Researcher: The target is a RelE/ParE family toxin from a type II toxin-antitoxin system of a Flavobacteriales bacterium: MAKAVRWTPQAIDSYIEVLAWLRKQWTAKEEQHFVEDVERTVRYIVKFPRGFRSAGHARLREAPIKPYNLLLYRIDPAAIVIIGLFDMRRHPKALRHLKRGWREK

The starting binder is a nanobody, numbered sequentially along its chain: QVQLVETGGGLVQAGGSLRLSCAASGRGFSLFSMAWFRQAPGTEREFVALINGYGTTNYADSVKGRFVISRDNDKNMAYLQMNSLKSEDTAIYYCGAAISLSDDPNTNEGDYAYWGQGTQVTVSS

The two are predicted to dock like this:
């Protein structure tokens, strides 16, 4: 019934990069709250896959994670596939390129 | 990029013990569920045990009470202590990694993003 959650290797790398940057700027407590926010957002997506706005393609959605991050995911028949986590201040071109170049496979 | 390397496999007599190690390179180890799967010739990979990033464990019924999974986040290591080994435990053992969720057991092979090369465990009579 509930869809599985899968993170692509690229999504994992992007998550790790965000956390590495946050460690430079934030306390360990603030970093932990961010991790909890990501988990909470993913749990919400599992319950309500179409609950966040479309990213301009039929199966691609985007969920904001404060203060400046966007979680991109795809809805597949058996899984929610996390495609990336992007700090919109640091990687705006990569995010736009991914959205524009997205093709269903 | 995460790379996983298994060590500790070998030949052991039935009833014996063996400890497998999985070393993870790269960053973000605390984010992962770490799991062991195994594959005997002519079979599909089967789940053995997992430990998520929060320390919660899960075991296949066939190994409960005999195998213990653990992790050391300071060393980027996961371990599988295998006790009371039986001939049916003979297999190649693989370490896998997936992003951890606190209440979602990752027992399905397809949920794992990274895999090691495997280490052979052979249990003789």
């Amino acid at each position: 019934m509930a869809k599985a959650v899968r993170w692509t290797p690229q999504a994992i790398d992007s998550y790790i990069e965000v956390l590495a940057w946050l460690r430079k700027q934030w306390t360990a407590k603030e970093e932990q709250h961010f991790v909890e926010d990501v988990e909470r957002t993913v749990r919400y997506i599992v319950k309500f896959p179409r609950g966040f706005r479309s990213a301009g393609h039929a199966r691609l959605r985007e969920a904001p994670i404060k203060p400046y991050n966007l979680l991109l995911y795809r809805i597949d028949p058996a899984a929610i596939v996390i495609i990336g986590l992007f700090d919109m201040r640091r990687h705006p071109k990569a995010l736009r390129h991914l959205k524009r170049g997205w093709r269903e496979k | 990029q995460v790379q996983l390397v298994e060590t500790g496999g070998g030949l052991v007599q039935a009833g014996g013990s063996l400890r497998l190690s999985c070393a993870a390179s790269g960053r973000g180890f605390s984010l992962f569920s770490m799991a062991w799967f195994r594959q005997a010739p002519g079979t599909e990979r089967e789940f053995v045990a997992l430990i998520n990033g929060y320390g919660t464990t899960n075991y296949a019924d066939s190994v409960k009470g005999r195998f213990v999974i653990s992790r050391d986040n300071d060393k980027n290591m996961a371990y599988l202590q295998m006790n009371s080994l039986k001939s049916e435990d003979t297999a190649i053992y693989y370490c896998g990694a997936a992003i951890s969720l606190s209440d979602d057991p990752n027992t399905n092979e397809g949920d794992y993003a990274y895999w090691g090369q495997g280490t052979q465990v052979t249990v003789s009579s």

Where does it sit?

Modeller: On a helical face running through target P9, I12, Y15, I16 and L19, beside strand residues V5 to W7 and a helix bearing E39, V42 and R43. The nanobody reaches it mainly with CDR1 and CDR3. Every structure and outcome here is a computed prediction about that interface, not a measurement.

Researcher: The first round is Y114→L in CDR3, where the tyrosine rests on target P9 and I12. What happens?

Modeller: Predicted binding is weaker, and the starting design remains the current lead. No reliable pose emerges, so I can only suggest that leucine, though hydrophobic, is a poor substitute for a flat ring.

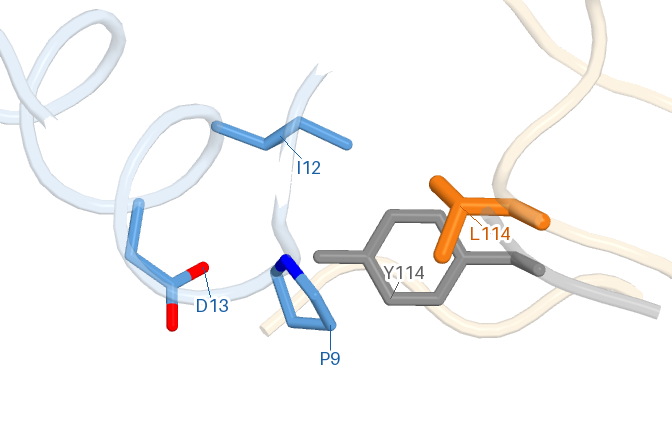
Y114→L near target P9, I12 and D13, with the old side chain gray, the new one orange and target residues blue. In every panel, a dashed line is a polar contact in that particular model; the text follows the consensus of the predictions, so the two can differ.

Researcher: What about L101→E? This CDR3 leucine lies against target V5, E39 and V42.

Modeller: It underperforms badly in silico, with no dependable pose. A carboxylate would probably be unwelcome between valines and next to the target's own acidic E39.

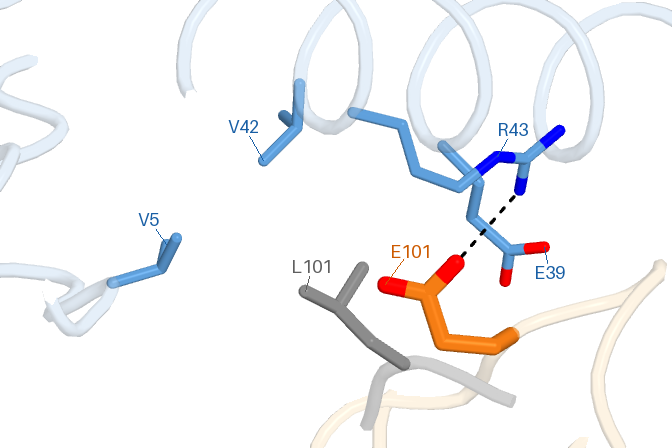
L101→E with target V5, E39, V42 and R43.

Researcher: Next come L31→Y and S102→Y together. L31, in CDR1, touches target Y15 and L19, while S102, in CDR3, hydrogen-bonds to E39 and R43.

Modeller: Predicted affinity is much lower, and the binder's placement is uncertain. Either bulky ring might crowd the interface, but this round cannot apportion the blame.

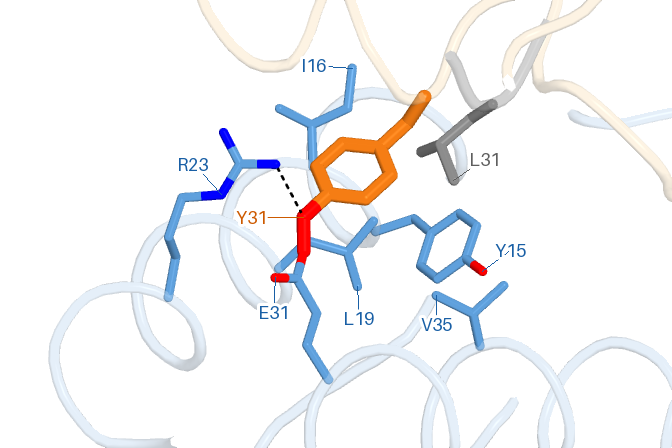
L31→Y with target Y15, I16, L19, R23, E31 and V35.

Researcher: And Y114→F, removing just the hydroxyl from the ring on target P9 and I12?

Modeller: That is predicted to be harmless, though no gain, so the lead keeps tyrosine. The hydroxyl seems dispensable. Yet phenylalanine makes no persistent target contact, so the contacts don't explain why it fares better than leucine.

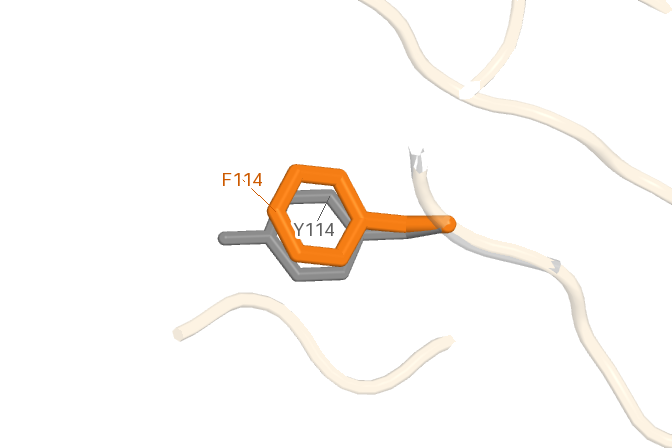
Y114→F, with the old binder laid onto the new pose and no target residue close enough to draw.

Researcher: How does F32→Q fare? The phenylalanine, in CDR1, sits on target I12.

Modeller: It is predicted to be very harmful, and the model cannot settle on a pose. A flexible polar amide is presumably poor cover for the nonpolar isoleucine.

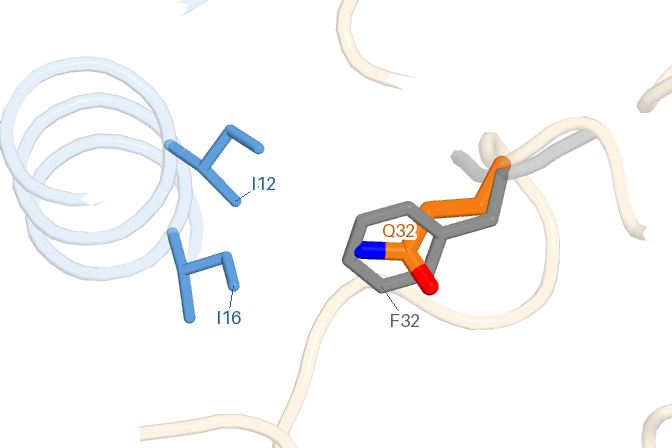
F32→Q laid onto the earlier design's pose, with target I12 and I16.

Researcher: Now I99→G with D103→H, both in CDR3. I99 contacts target W7 and I12, and D103 forms a salt bridge with R43.

Modeller: Predicted binding is far weaker, without a trustworthy pose. Glycine removes a hydrophobic side chain and histidine removes a negative charge, and either loss could be responsible.

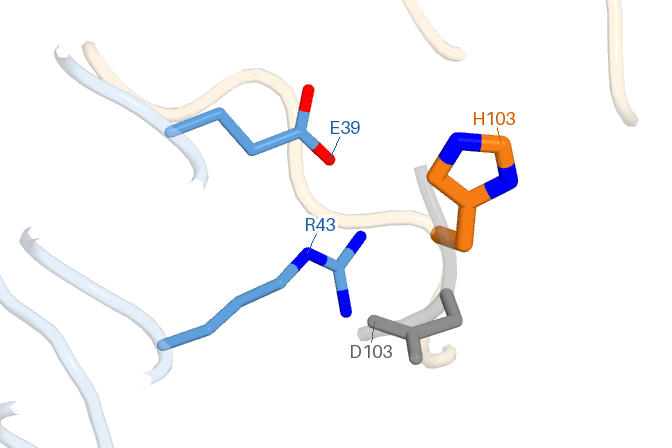
D103→H laid onto the earlier design's pose, with target E39 and R43.

Researcher: What does L31→Y do alone, replacing the leucine on target Y15 and L19?

Modeller: It underperforms in silico, again with an uncertain pose. Tyrosine may be too large or polar for this spot. The earlier pair fell further, which suggests S102→Y added harm of its own.

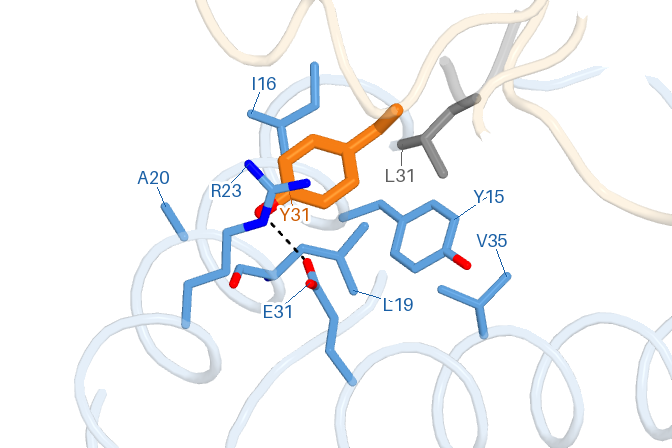
L31→Y with target Y15, I16, L19, A20, R23, E31 and V35.

Researcher: Take S102→K with N108→A, both in CDR3. The serine hydrogen-bonds to target E39 and R43, while the asparagine has no regular contact.

Modeller: The pair outperforms the start in silico and becomes the current lead. K102 keeps the backbone hydrogen bond to E39 but loses serine's other bonds, and A108 stays off the target. A positive charge near E39 might help, but no salt bridge appears, so the contacts don't explain the gain and neither change can claim it alone.

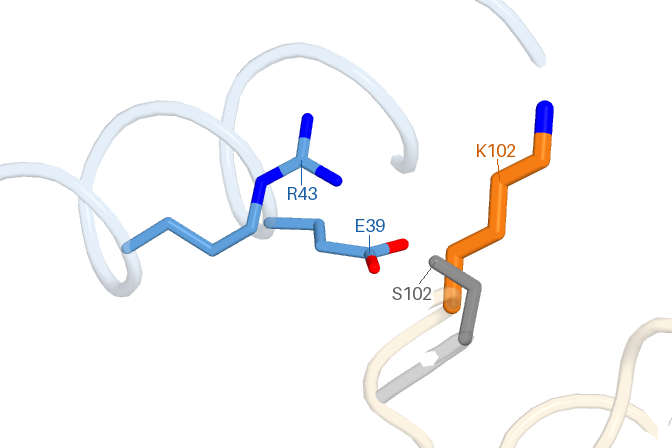
S102→K with target E39 and R43.

Researcher: On that background, L101→H? The leucine now touches target V5 and V42.

Modeller: Predicted affinity is higher, and H101 joins the lead. It keeps those contacts, also lies against W7 and E39, and hydrogen-bonds to both. Binder D104 gains a hydrogen bond to the backbone of target V5. Histidine seems to suit this partly polar pocket by packing and bonding without glutamate's negative charge.

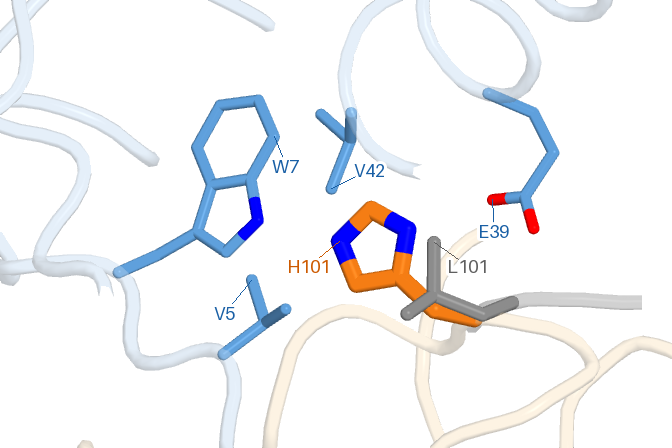
L101→H with target V5, W7, E39 and V42.

Researcher: Then F32→Y with Y114→S. Both original rings touch target I12, and Y114 also covers P9.

Modeller: Together they are predicted to be strongly harmful, leaving no credible pose. Adding a hydroxyl at one position and removing a ring at the other could each disturb the packing around I12.

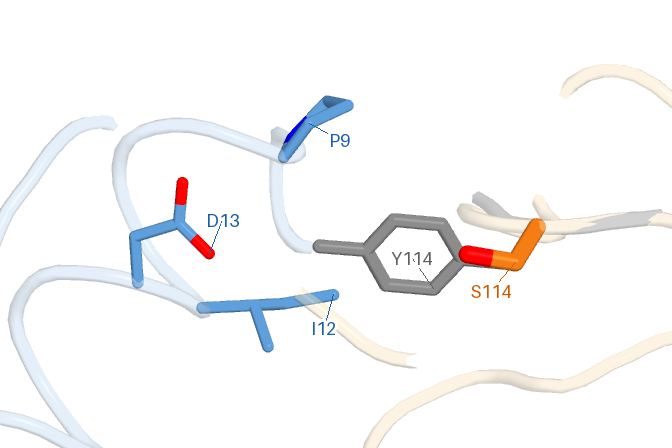
Y114→S laid onto the earlier design's pose, with target P9, I12 and D13.

Researcher: What about G28→R in CDR1, where glycine only grazes target I16?

Modeller: Predicted binding is stronger, so R28 is carried forward. It packs against I16 and forms a salt bridge with target E31, while binder F32 now reaches I16 too. The long side chain probably fills space that glycine left empty, with its charged tip finding a partner.

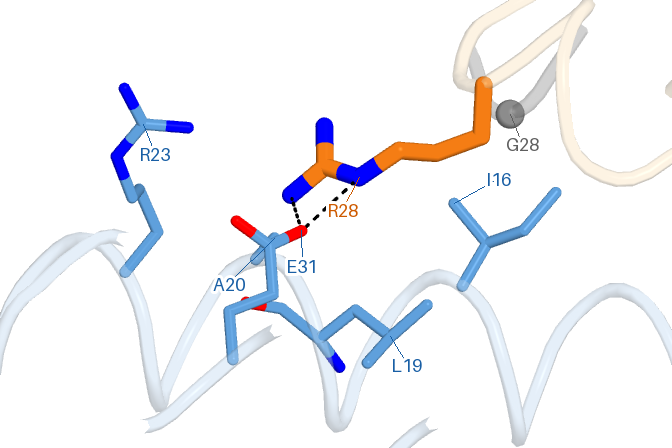
G28→R with target I16, L19, A20, R23 and E31.

Researcher: Suppose we make Y114→N, exchanging the ring on target P9 and I12 for an amide.

Modeller: Here predicted affinity is lower. Asparagine loses P9 and only brushes I12. With leucine also falling short and phenylalanine tolerated, an aromatic ring appears to matter, though perhaps not solely through direct contact.

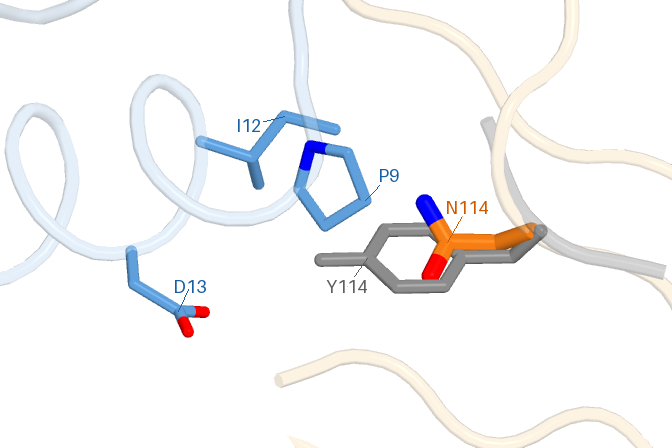
Y114→N with target P9, I12 and D13.

Researcher: And D111→A? This CDR3 aspartate has a salt bridge with target R6 in the current lead.

Modeller: The change is predicted to be neutral, and the lead retains D111. Alanine only skims V5 and R6. The bridge evidently adds little, perhaps because water competes for both charges.

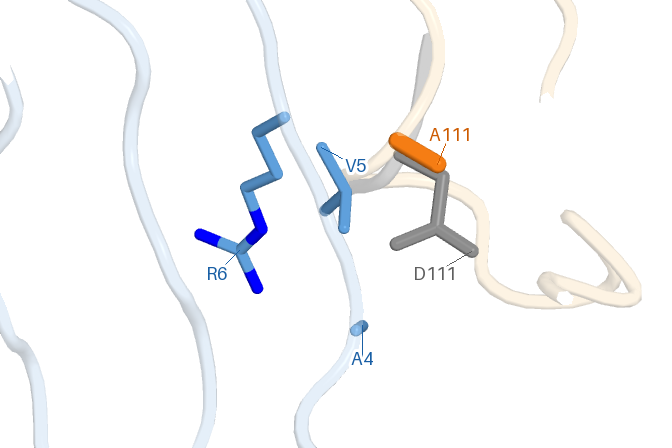
D111→A with target A4, V5 and R6.

Researcher: Next door is G110→Y. The glycine's backbone hydrogen-bonds to target R6.

Modeller: That underperforms by a wide margin in silico. Tyrosine leans on R6, but the backbone bond disappears. Glycine may permit a loop shape or close approach that a large side chain prevents.

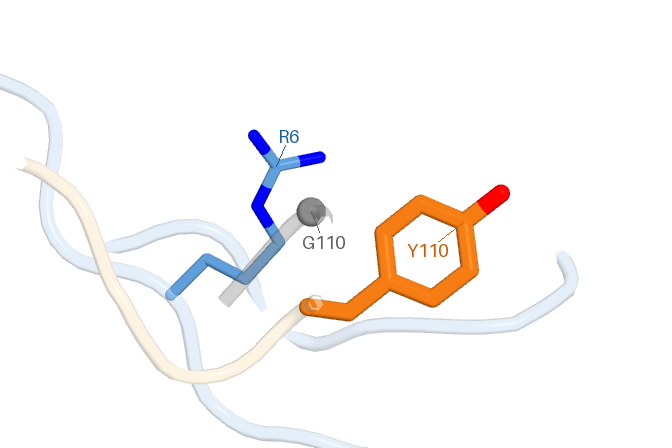
G110→Y with target R6.

Researcher: How about I99→F, where isoleucine now packs against target W7, I12 and Y15?

Modeller: Predicted binding is much weaker. Phenylalanine keeps those neighbours and adds I16, but binder L31 loses its contacts with target L19 and V35. The larger ring probably wedges CDR1 away, so extra contact here costs packing elsewhere.

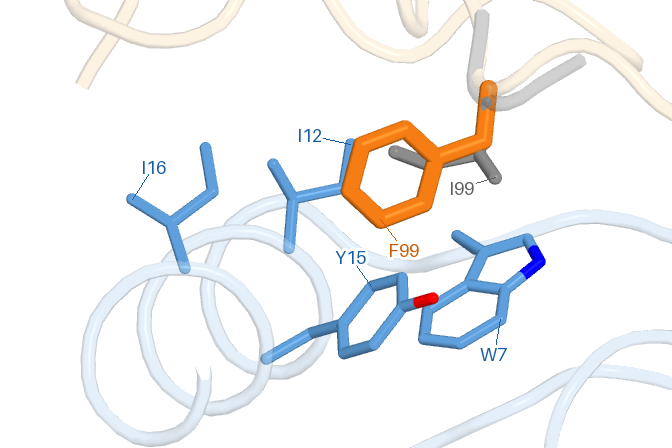
I99→F with target W7, I12, Y15 and I16.

Researcher: Consider R28→W, replacing the arginine that lies on target I16 and pairs with E31.

Modeller: Predicted affinity is about the same, and arginine stays. Tryptophan spreads over I16, L19, A20, R23 and E31 and hydrogen-bonds to E31, but binder R27 and F32 both lose I16. Gains and losses seem to cancel, and a positive charge looks optional.

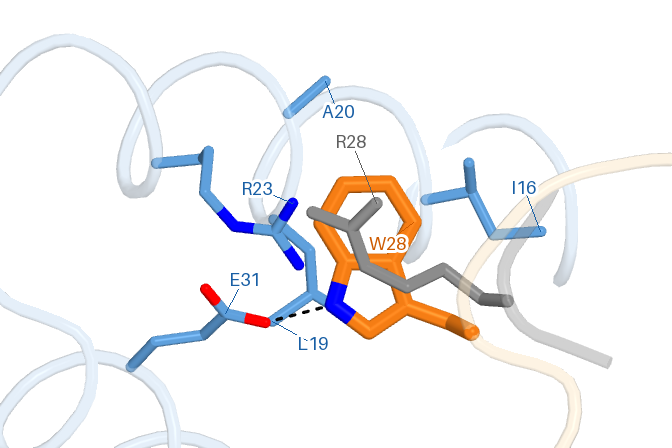
R28→W with target I16, L19, A20, R23 and E31.

Researcher: What does F32→Y do by itself? The phenylalanine covers target I12 and I16.

Modeller: It is predicted to be severely harmful. Tyrosine keeps only I12, binder R27 comes off I16, L31 comes off L19, and H101 loses its hydrogen bond to W7. There is apparently no room for a hydroxyl, and the disturbance spreads across both loops. This change could alone account for the earlier drop with Y114→S.

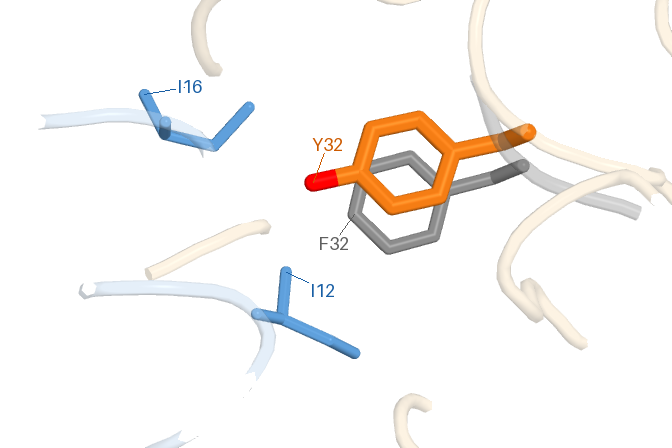
F32→Y with target I12 and I16.

Researcher: Now R28→E with Y114→L. The arginine contacts target I16 and E31, and the tyrosine P9 and I12.

Modeller: The combination underperforms in silico. E28 touches I16 and L19 and forms a salt bridge with R23, but sits near the like-charged E31. Binder R27 loses I16 and comes close to target R23, another like-charge pairing. L114 keeps only I12. Repulsion may contribute, but Y114→L was already unfavorable alone, so glutamate's share is unclear.

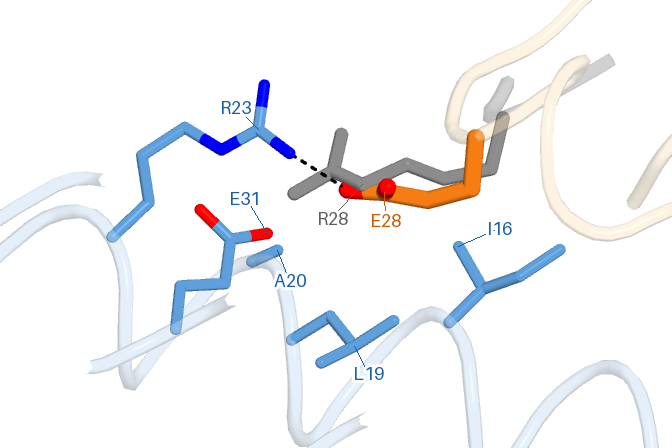
R28→E with target I16, L19, A20, R23 and E31.

Researcher: Which design comes out best overall?

Modeller: The one carrying G28→R, L101→H, S102→K and N108→A. Its predicted binding is far stronger than the start's, and its interface is modelled with confidence: QVQLVETGGGLVQAGGSLRLSCAASGRRFSLFSMAWFRQAPGTEREFVALINGYGTTNYADSVKGRFVISRDNDKNMAYLQMNSLKSEDTAIYYCGAAISHKDDPNTAEGDYAYWGQGTQVTVSS

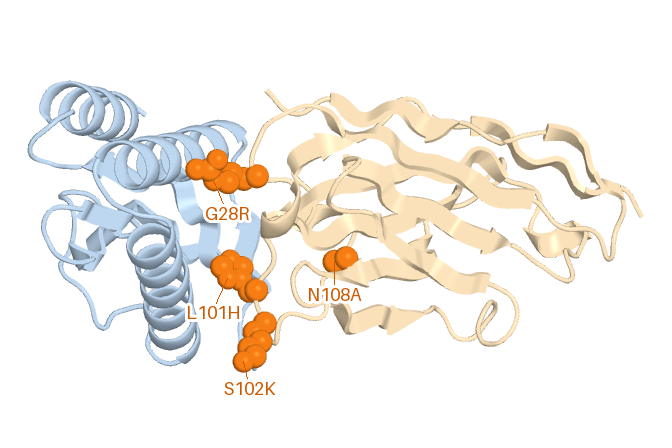
The final complex, with the target pale blue, the binder pale orange and side chains that differ from the start as orange spheres.

Researcher: So what does this target want from a binder?

Modeller: The predictions favor a closely fitted hydrophobic centre, with binder L31, F32 and I99 covering target W7, I12, Y15, I16 and L19. Position 114, near P9 and I12, does best with an aromatic ring. Histidine at 101 both packs and hydrogen-bonds between W7 and E39, and a large side chain at 28, arginine or tryptophan, reaches I16 and E31. Glycine suits 110, whose backbone bonds to R6. K102 and A108 are supported only as a pair. D103 keeps its salt bridge with R43, though its worth is never isolated, while that of D111 seems optional.

The predictions disfavor larger rings or added polarity in the centre, an acid at 101 beside target E39, bulk at 110, and leucine or asparagine at 114. Above all, they argue against gaining contact at one position by dislodging its neighbours.